# Mutations in a minibinder against a Micrococcales helix-turn-helix transcriptional regulator

The binder covers a mostly helical surface of its target, a helix-turn-helix transcriptional regulator from Micrococcales, whose sequence here may represent a single domain. The surface is a hydrophobic patch, rich in isoleucine and edged with serines and acidic residues.

Target sequence: MTTSKKLSDIELAIASVVRGELAKRRLSANAFASKLGLSQPALSAKLRGGTKFSIGELEAFASELGLSLSWVIMSAEKQLQRDPSAVYGLAADQRTDATDRRQEGEQENP

Starting binder, 81 residues: SPAQKRLANAVVLVEMFVDSIREAAEKSPKLTEKFFKVLREVRKRQFPDLPEALEALEAAIKDPKSPEKLANIVRVVRRLL

In silico complex, binder last:
């Protein structure tokens, strides 16, 4: 019906921050989904950058981990300033091959 | 341009907050207040060079009961792109 909307850089960076914090704390995304009021598939899609997080979901995320909502947003903004290519790995596929041919650092994609 | 990309990202953040404030406004004054607080911090970081957009966001922050005003602000900010 409607074509899927591609998420913006900031929406992808937010997903990257959420995914990274779960990984650092060794928290299972599946076990965490209910704390955000999400099904496991819904959270998985958001972590992969397929659908965006709402601010309410980000507030619940921050609250569960003792973080502030402001910190989550700032972390995403900082991530875009330092390494924008790290975000594109969450958008399912980084095959924007003509967009930027620079080295991505820790990404293996040429 | 880099400024245009930064503004585009800021517009997205404002839109996300406007949607959540509308949803929370009648149910959770505490959450609404928290969302406005964070939106003001985003405004200061994302719009330092756009005085018109900052004035519009400030007005919207002061009047959480006026969803039309918030939507108009997003529309104005997007035109500055």
């Amino acid at each position: 019906m409607t074509t899927s909307k591609k998420l913006s850089d900031i929406e992808l960076a937010i997903a990257s921050v959420v995914r990274g914090e779960l990984a650092k704390r060794r928290l299972s995304a599946n076990a965490f989904a209910s704390k955000l009021g999400l099904s496991q598939p819904a959270l998985s899609a958001k972590l992969r950058g397929g659908t965006k997080f709402s601010i309410g979901e980000l507030e619940a995320f921050a609250s569960e981990l003792g973080l502030s909502l402001s910190w989550v947003i700032m972390s995403a903004e900082k991530q875009l300033q330092r390494d924008p290519s790290a975000v594109y790995g969450l958008a399912a596929d980084q095959r924007t091959d003509a967009t930027d041919r620079r080295q991505e650092g820790e990404q293996e994609n040429p | 341009s880099p400024a245009q990309k930064r503004l585009a990202n800021a517009v997205v953040l404002v839109e996300m907050f406007v949607d959540s404030i509308r949803e929370a406004a009648e149910k959770s004054p505490k959450l609404t207040e928290k969302f406005f607080k964070v939106l003001r911090e985003v405004r200061k970081r994302q719009f330092p060079d756009l005085p018109e957009a900052l004035e519009a966001l400030e007005a919207a922050i002061k009047d959480p009961k006026s969803p039309e005003k918030l939507a108009n602000i997003v529309r104005v900010v997007r035109r500055l792109l």

Binder helix 1 lies across target I10, I14 and I55, while helix 2 runs from target E59 past L69 and S70 to M74 and E77. All structures and changes in binding described here come from computation, not experiment. Each variant is made from, and compared with, the best design so far, called the incumbent. Mutations always refer to the binder.

## V12K and L13K

This pair is predicted to diminish binding sharply. In the incumbent, V12 rests against target S8, I10 and E11, and binder L13 against target I10, I73 and E77. The variant has no reliable placement on the target. Despite the nearby glutamates, burying charges among isoleucines is probably too costly.

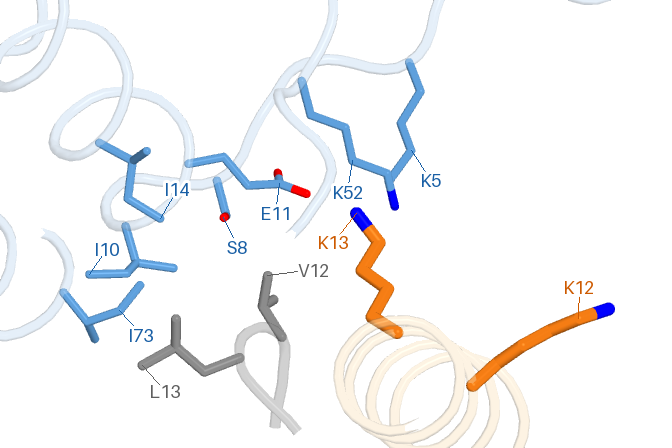
V12K and L13K overlaid on the earlier pose near target I10, E11 and I73, with old side chains gray, new ones orange and target residues blue. These views use one predicted model apiece and draw its polar contacts as dashes; the text follows the consensus of the predictions, so the two can differ.

## F17Y and R45L

The variant underperforms badly in silico. Binder F17 originally meets target I55 and L69, and binder R45 lies against target M74. No convincing complex emerges after mutation. A hydroxyl may be unwelcome in the nonpolar patch, or leucine may lack arginine's reach, but the two effects cannot be separated.

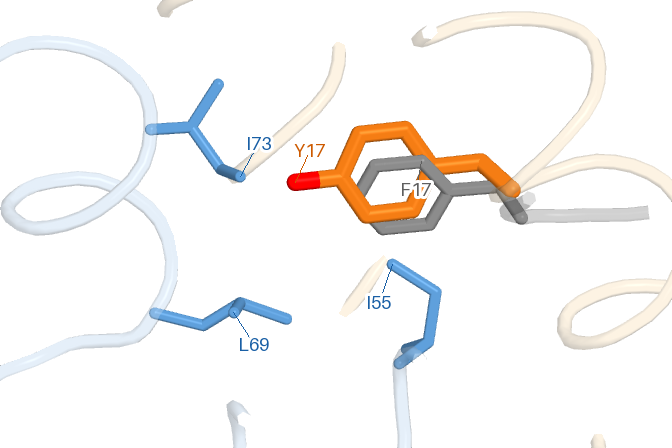
F17Y beside target I55, L69 and I73.

## K34L and R45M

The predicted effect is strongly negative. Leucine cannot reproduce the salt bridge from binder K34 to target E59, and methionine replaces the arginine beside target M74. The binding mode becomes uncertain, plausibly because two positive charges are withdrawn from an acid-edged site.

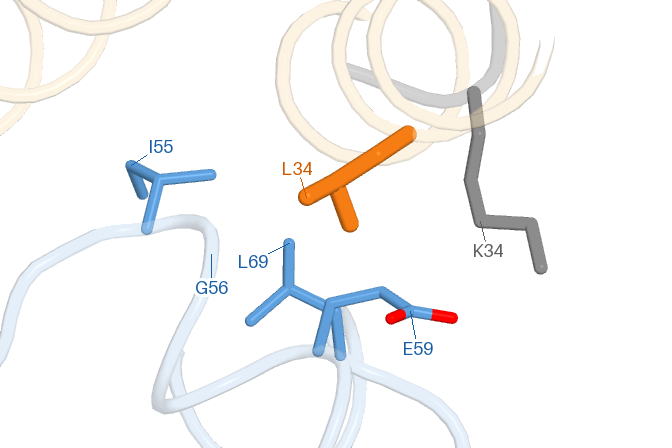
K34L with target I55, E59 and L69.

## M16W, L31M, K34R and E41M

By the model, this variant is far less likely to bind. In the incumbent, M16 sits against target I14 and I55. Binder L31 grazes target E59, with which binder K34 pairs, and binder E41 hydrogen-bonds to target S70. Crowding by tryptophan and loss of that hydrogen bond are both possible causes, though there is no dependable pose to inspect.

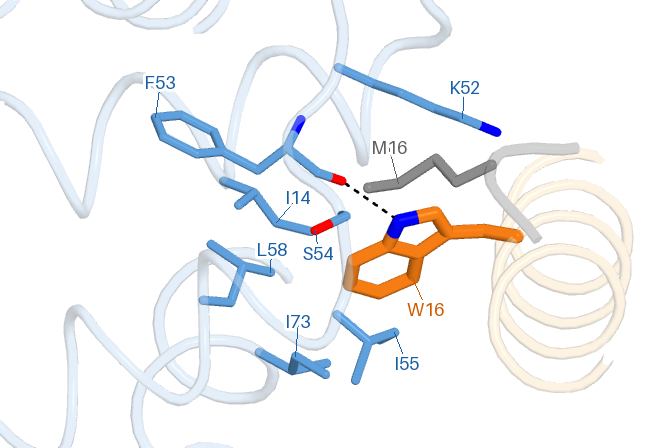
M16W near target I14, F53 and I55.

## Q4E, E26Q, Q46E and L54M

The modelled interface improves greatly, and this variant becomes the incumbent with all four mutations. Binder positions 4 and 26 in helix 1, and 54 in helix 3, have no persistent contact with the target before or after. Q46E, in helix 2, gives up a hydrogen bond to target E77. These contacts do not explain the gain, and no single mutation can take the credit.

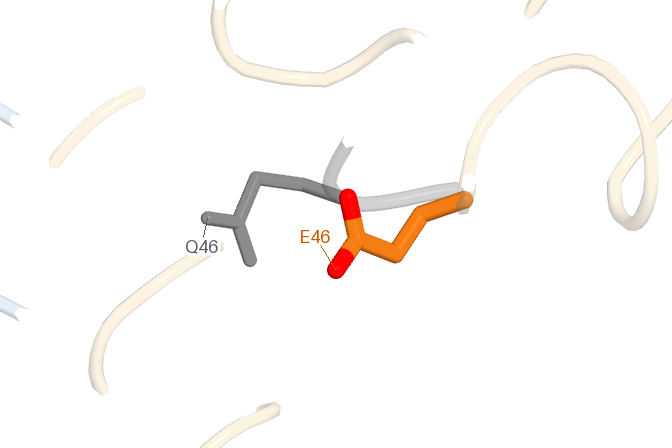
Q46E, with the old binder overlaid on the new pose and no target residue near enough to draw.

## K5A, L13D, L31K and K34R

Predicted binding diminishes steeply. Binder K5 and L31 only brush target D9 and E59, respectively, and K34R retains a positive charge. L13D is therefore the likeliest cause, since it puts a carboxylate where leucine met target I10, I73 and the acidic E77. The variant cannot be placed reliably, so this remains an inference.

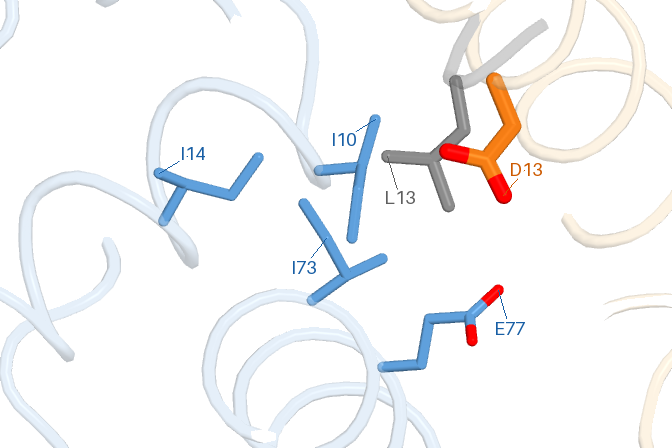
L13D overlaid on the earlier pose, with target I10, I73 and E77.

## K5N and R6N

The two asparagines have a large negative predicted effect. Binder K5 makes only glancing contact with target D9, and binder R6 has no lasting partner, yet the variant lacks a well-defined pose. The contacts offer little explanation. Lost positive charge or asparagine's low helix propensity might contribute.

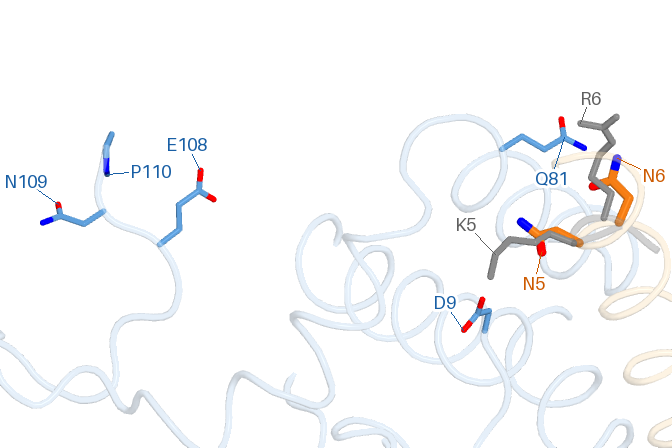
K5N and R6N with target D9, Q81 and E108.

## N9K, S20L, E41M and R43L

The modelled interface deteriorates severely, leaving no trustworthy arrangement. In the incumbent, N9 contacts target I10, while binder S20 hydrogen-bonds to the backbone of target I55. Binder E41 bonds to target S70, and binder R43 forms a salt bridge with target E77. The nonpolar replacements cannot make these polar links, although the losses need not matter equally.

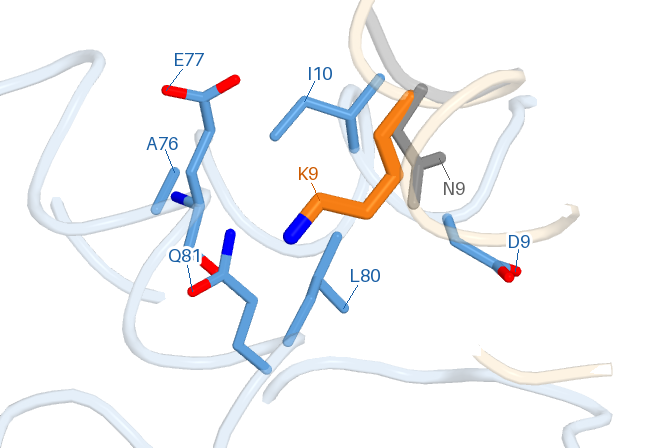
N9K overlaid on the earlier pose, near target I10, E77 and L80.

## N9F and K34R

This variant is much less likely to bind, by the model, and its position on the target is unresolved. Phenylalanine may be too bulky for the space that binder N9 occupies beside target I10. Arginine keeps the charge of binder K34 but could pair differently with target E59. K34R has appeared only alongside other mutations, so its own effect is unknown.

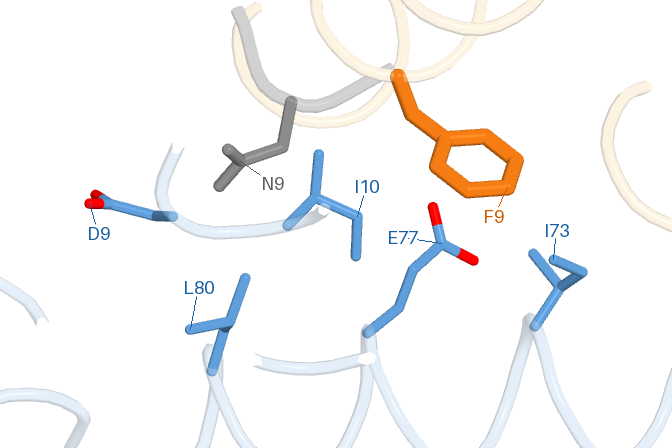
N9F overlaid on the earlier pose, with target D9, I10 and L80.

## K5N, M16H, S20H and F35R

These mutations are predicted to diminish binding greatly. Binder M16, S20 and F35 surround target I55, and the phenylalanine also reaches target E59 and L69. No credible complex is obtained. Histidines and an arginine probably make a poor enclosure for an isoleucine, even with an acidic residue nearby.

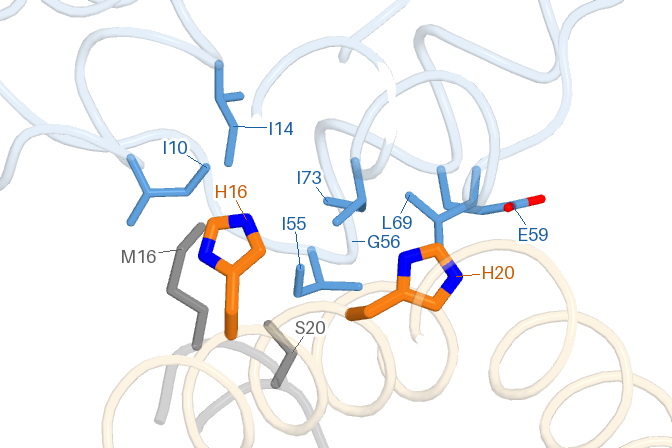
M16H and S20H overlaid on the earlier pose, beside target I14, I55 and G56.

## D19L and S20Y

In silico, the pair underperforms by a wide margin. Binder D19 only skims target K52, whereas binder S20 sits close enough to bond to the backbone of target I55. A rigid tyrosine ring may not fit there, though the variant yields no firm pose to show it.

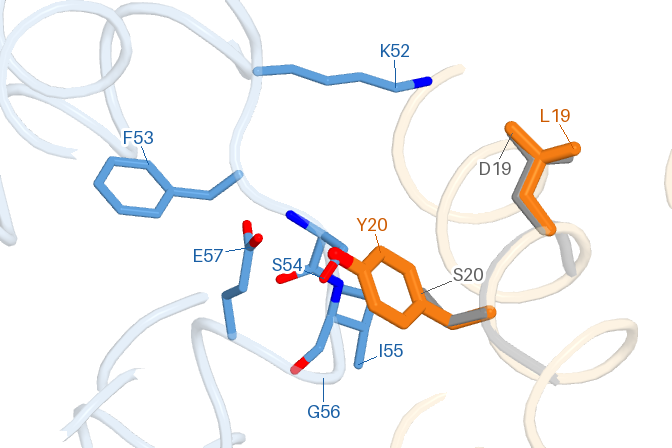
S20Y and D19L overlaid on the earlier pose, along target K52, I55 and G56.

## F17V and F35Y

The predicted effect is roughly neutral, and the incumbent stays. Binder V17 keeps phenylalanine's contact with target I55 but loses target I73, while binder Y35 preserves the contacts with target I55, E59 and L69. Elsewhere, binder R45 gains contact with target M74, binder S20 loses its backbone hydrogen bond, and binder V38 parts from target S70. The patch seems to tolerate some reshaping when position 17 stays nonpolar and position 35 aromatic.

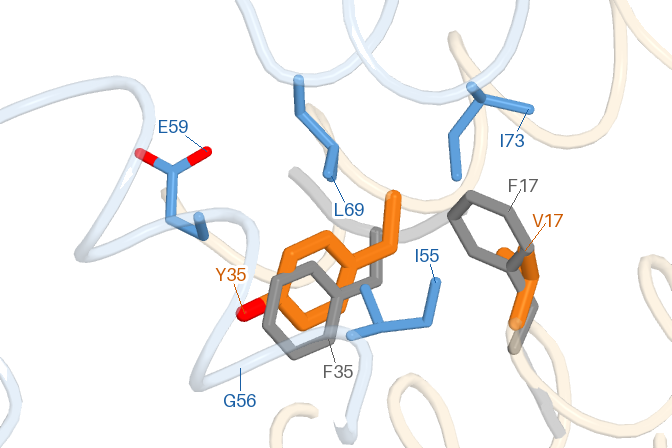
F17V and F35Y with target I55, E59, L69 and I73.

## F17Y, L31Q, E41D and R43H

Here the modelled interface deteriorates greatly. Binder Y17 contacts target I55 and L69 in place of I55 and I73, and binder position 31 still just grazes target E59. Binder D41 loses the hydrogen bond to target S70, probably because aspartate is too short, and binder H43 loses the salt bridge to target E77. The shortened acid and the added tyrosine hydroxyl are plausible causes, but neither is isolated.

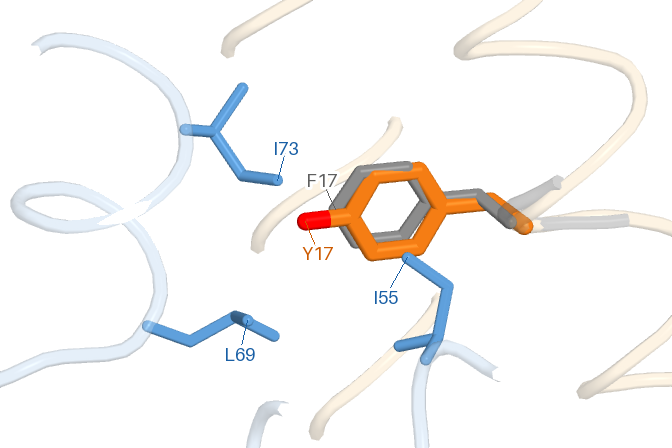
F17Y among target I55, L69 and I73.

## S20Q and R43L

This pair is predicted to boost binding, and both mutations pass into the new incumbent. Binder Q20 keeps serine's contact with target I55, extends onto target G56, and hydrogen-bonds to the backbone of that glycine instead of the isoleucine. Binder L43 has no stable contact, so the former salt bridge to target E77 appears dispensable in this setting. Glutamine's longer reach and polar tip may account for the gain, although it was not tried alone.

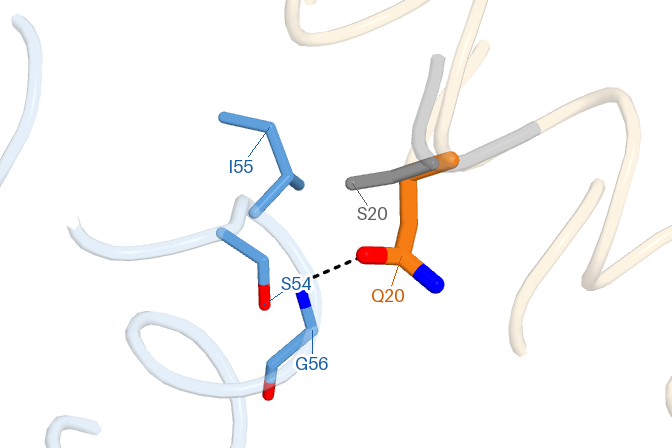
S20Q beside target S54, I55 and G56.

## Q20L and R45Y

The model makes this variant far less likely to bind, with no settled pose. Leucine cannot form the hydrogen bond from binder Q20 to target G56. In the incumbent, R45 both lies against target M74 and forms a salt bridge with target E77, a double role that uncharged tyrosine cannot fill. Either loss could explain the decline.

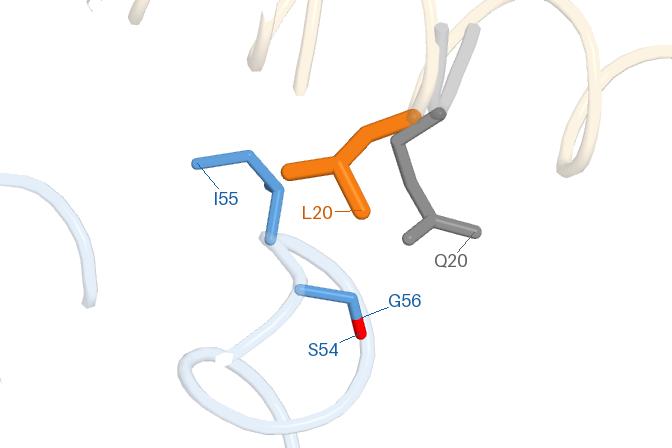
Q20L overlaid on the earlier pose, with target S54, I55 and G56.

## K5W and E41Y

The predicted effect is negative. Where lysine had no consistent partner, binder W5 hydrogen-bonds to target D9 and rests against target D9 and L80. Binder Y41, however, gives up the hydrogen bond to target S70 for marginal contact with target M74 and E77. The new contacts at the edge apparently do not repay that loss.

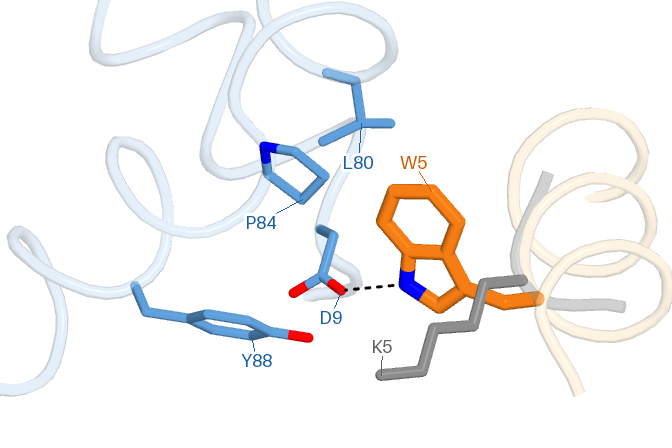
K5W near target D9, L80, P84 and Y88.

## V12Y and L13M

The variant heavily underperforms the incumbent in silico. Binder V12 and L13 flank target I10, and their replacement leaves no reliable binding mode. As with the lysines tried at these positions, the new side chains are longer, suggesting that compact shape matters here as well as hydrophobicity.

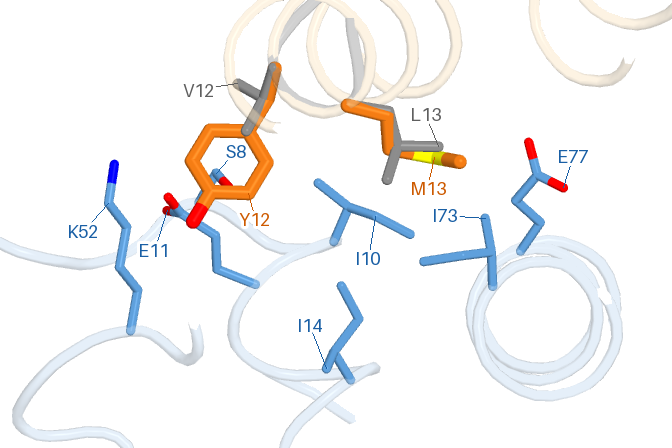
V12Y and L13M overlaid on the earlier pose, near target S8, I10, E11 and I73.

## Q4E, S20Q, E26Q, R43L, Q46E and L54M together

The best design overall carries these six mutations. It far outperforms the starting binder in silico, and its interface is predicted with confidence.

Final binder: SPAEKRLANAVVLVEMFVDQIREAAQKSPKLTEKFFKVLREVLKREFPDLPEAMEALEAAIKDPKSPEKLANIVRVVRRLL

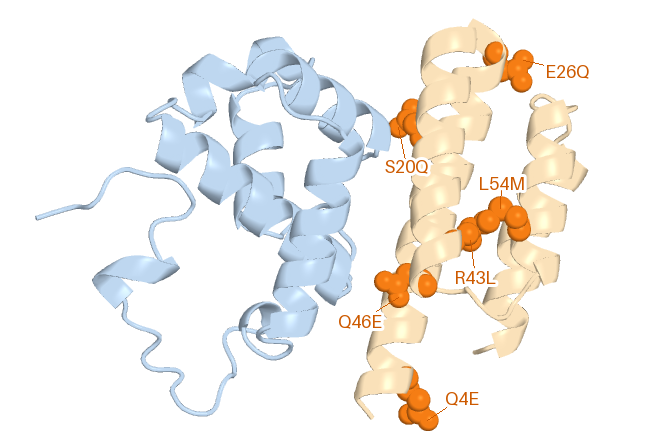
The final complex, with the target pale blue, the binder pale orange and side chains that differ from the start as orange spheres.

The predictions favor a binder with a hydrophobic center. Compact aliphatic side chains at binder positions 12 and 13 cover target I10, while binder M16, F17 and F35 enclose target I55 and reach target I14, L69 and I73. Valine at 17 with tyrosine at 35 is tolerated, without predicted gain.

Around this center, they favor polar side chains of suitable length. Binder N9 and Q20 bond to the target backbone at I10 and G56, binder E41 bonds to target S70, and binder K34 and R45 pair with target E59 and E77. Binder E46 sits near the like-charged target E77, so it is best regarded as one member of a favorable set of mutations, with its own value unknown.

Because every variant combines mutations, these preferences are inferred. Within that limit, the predictions argue against charges in the hydrophobic center, bulky rings at binder positions 9, 12, 16 and 20, removal of the positive charges at 34 and 45, and replacements for glutamate 41 that give up its hydrogen bond to target S70.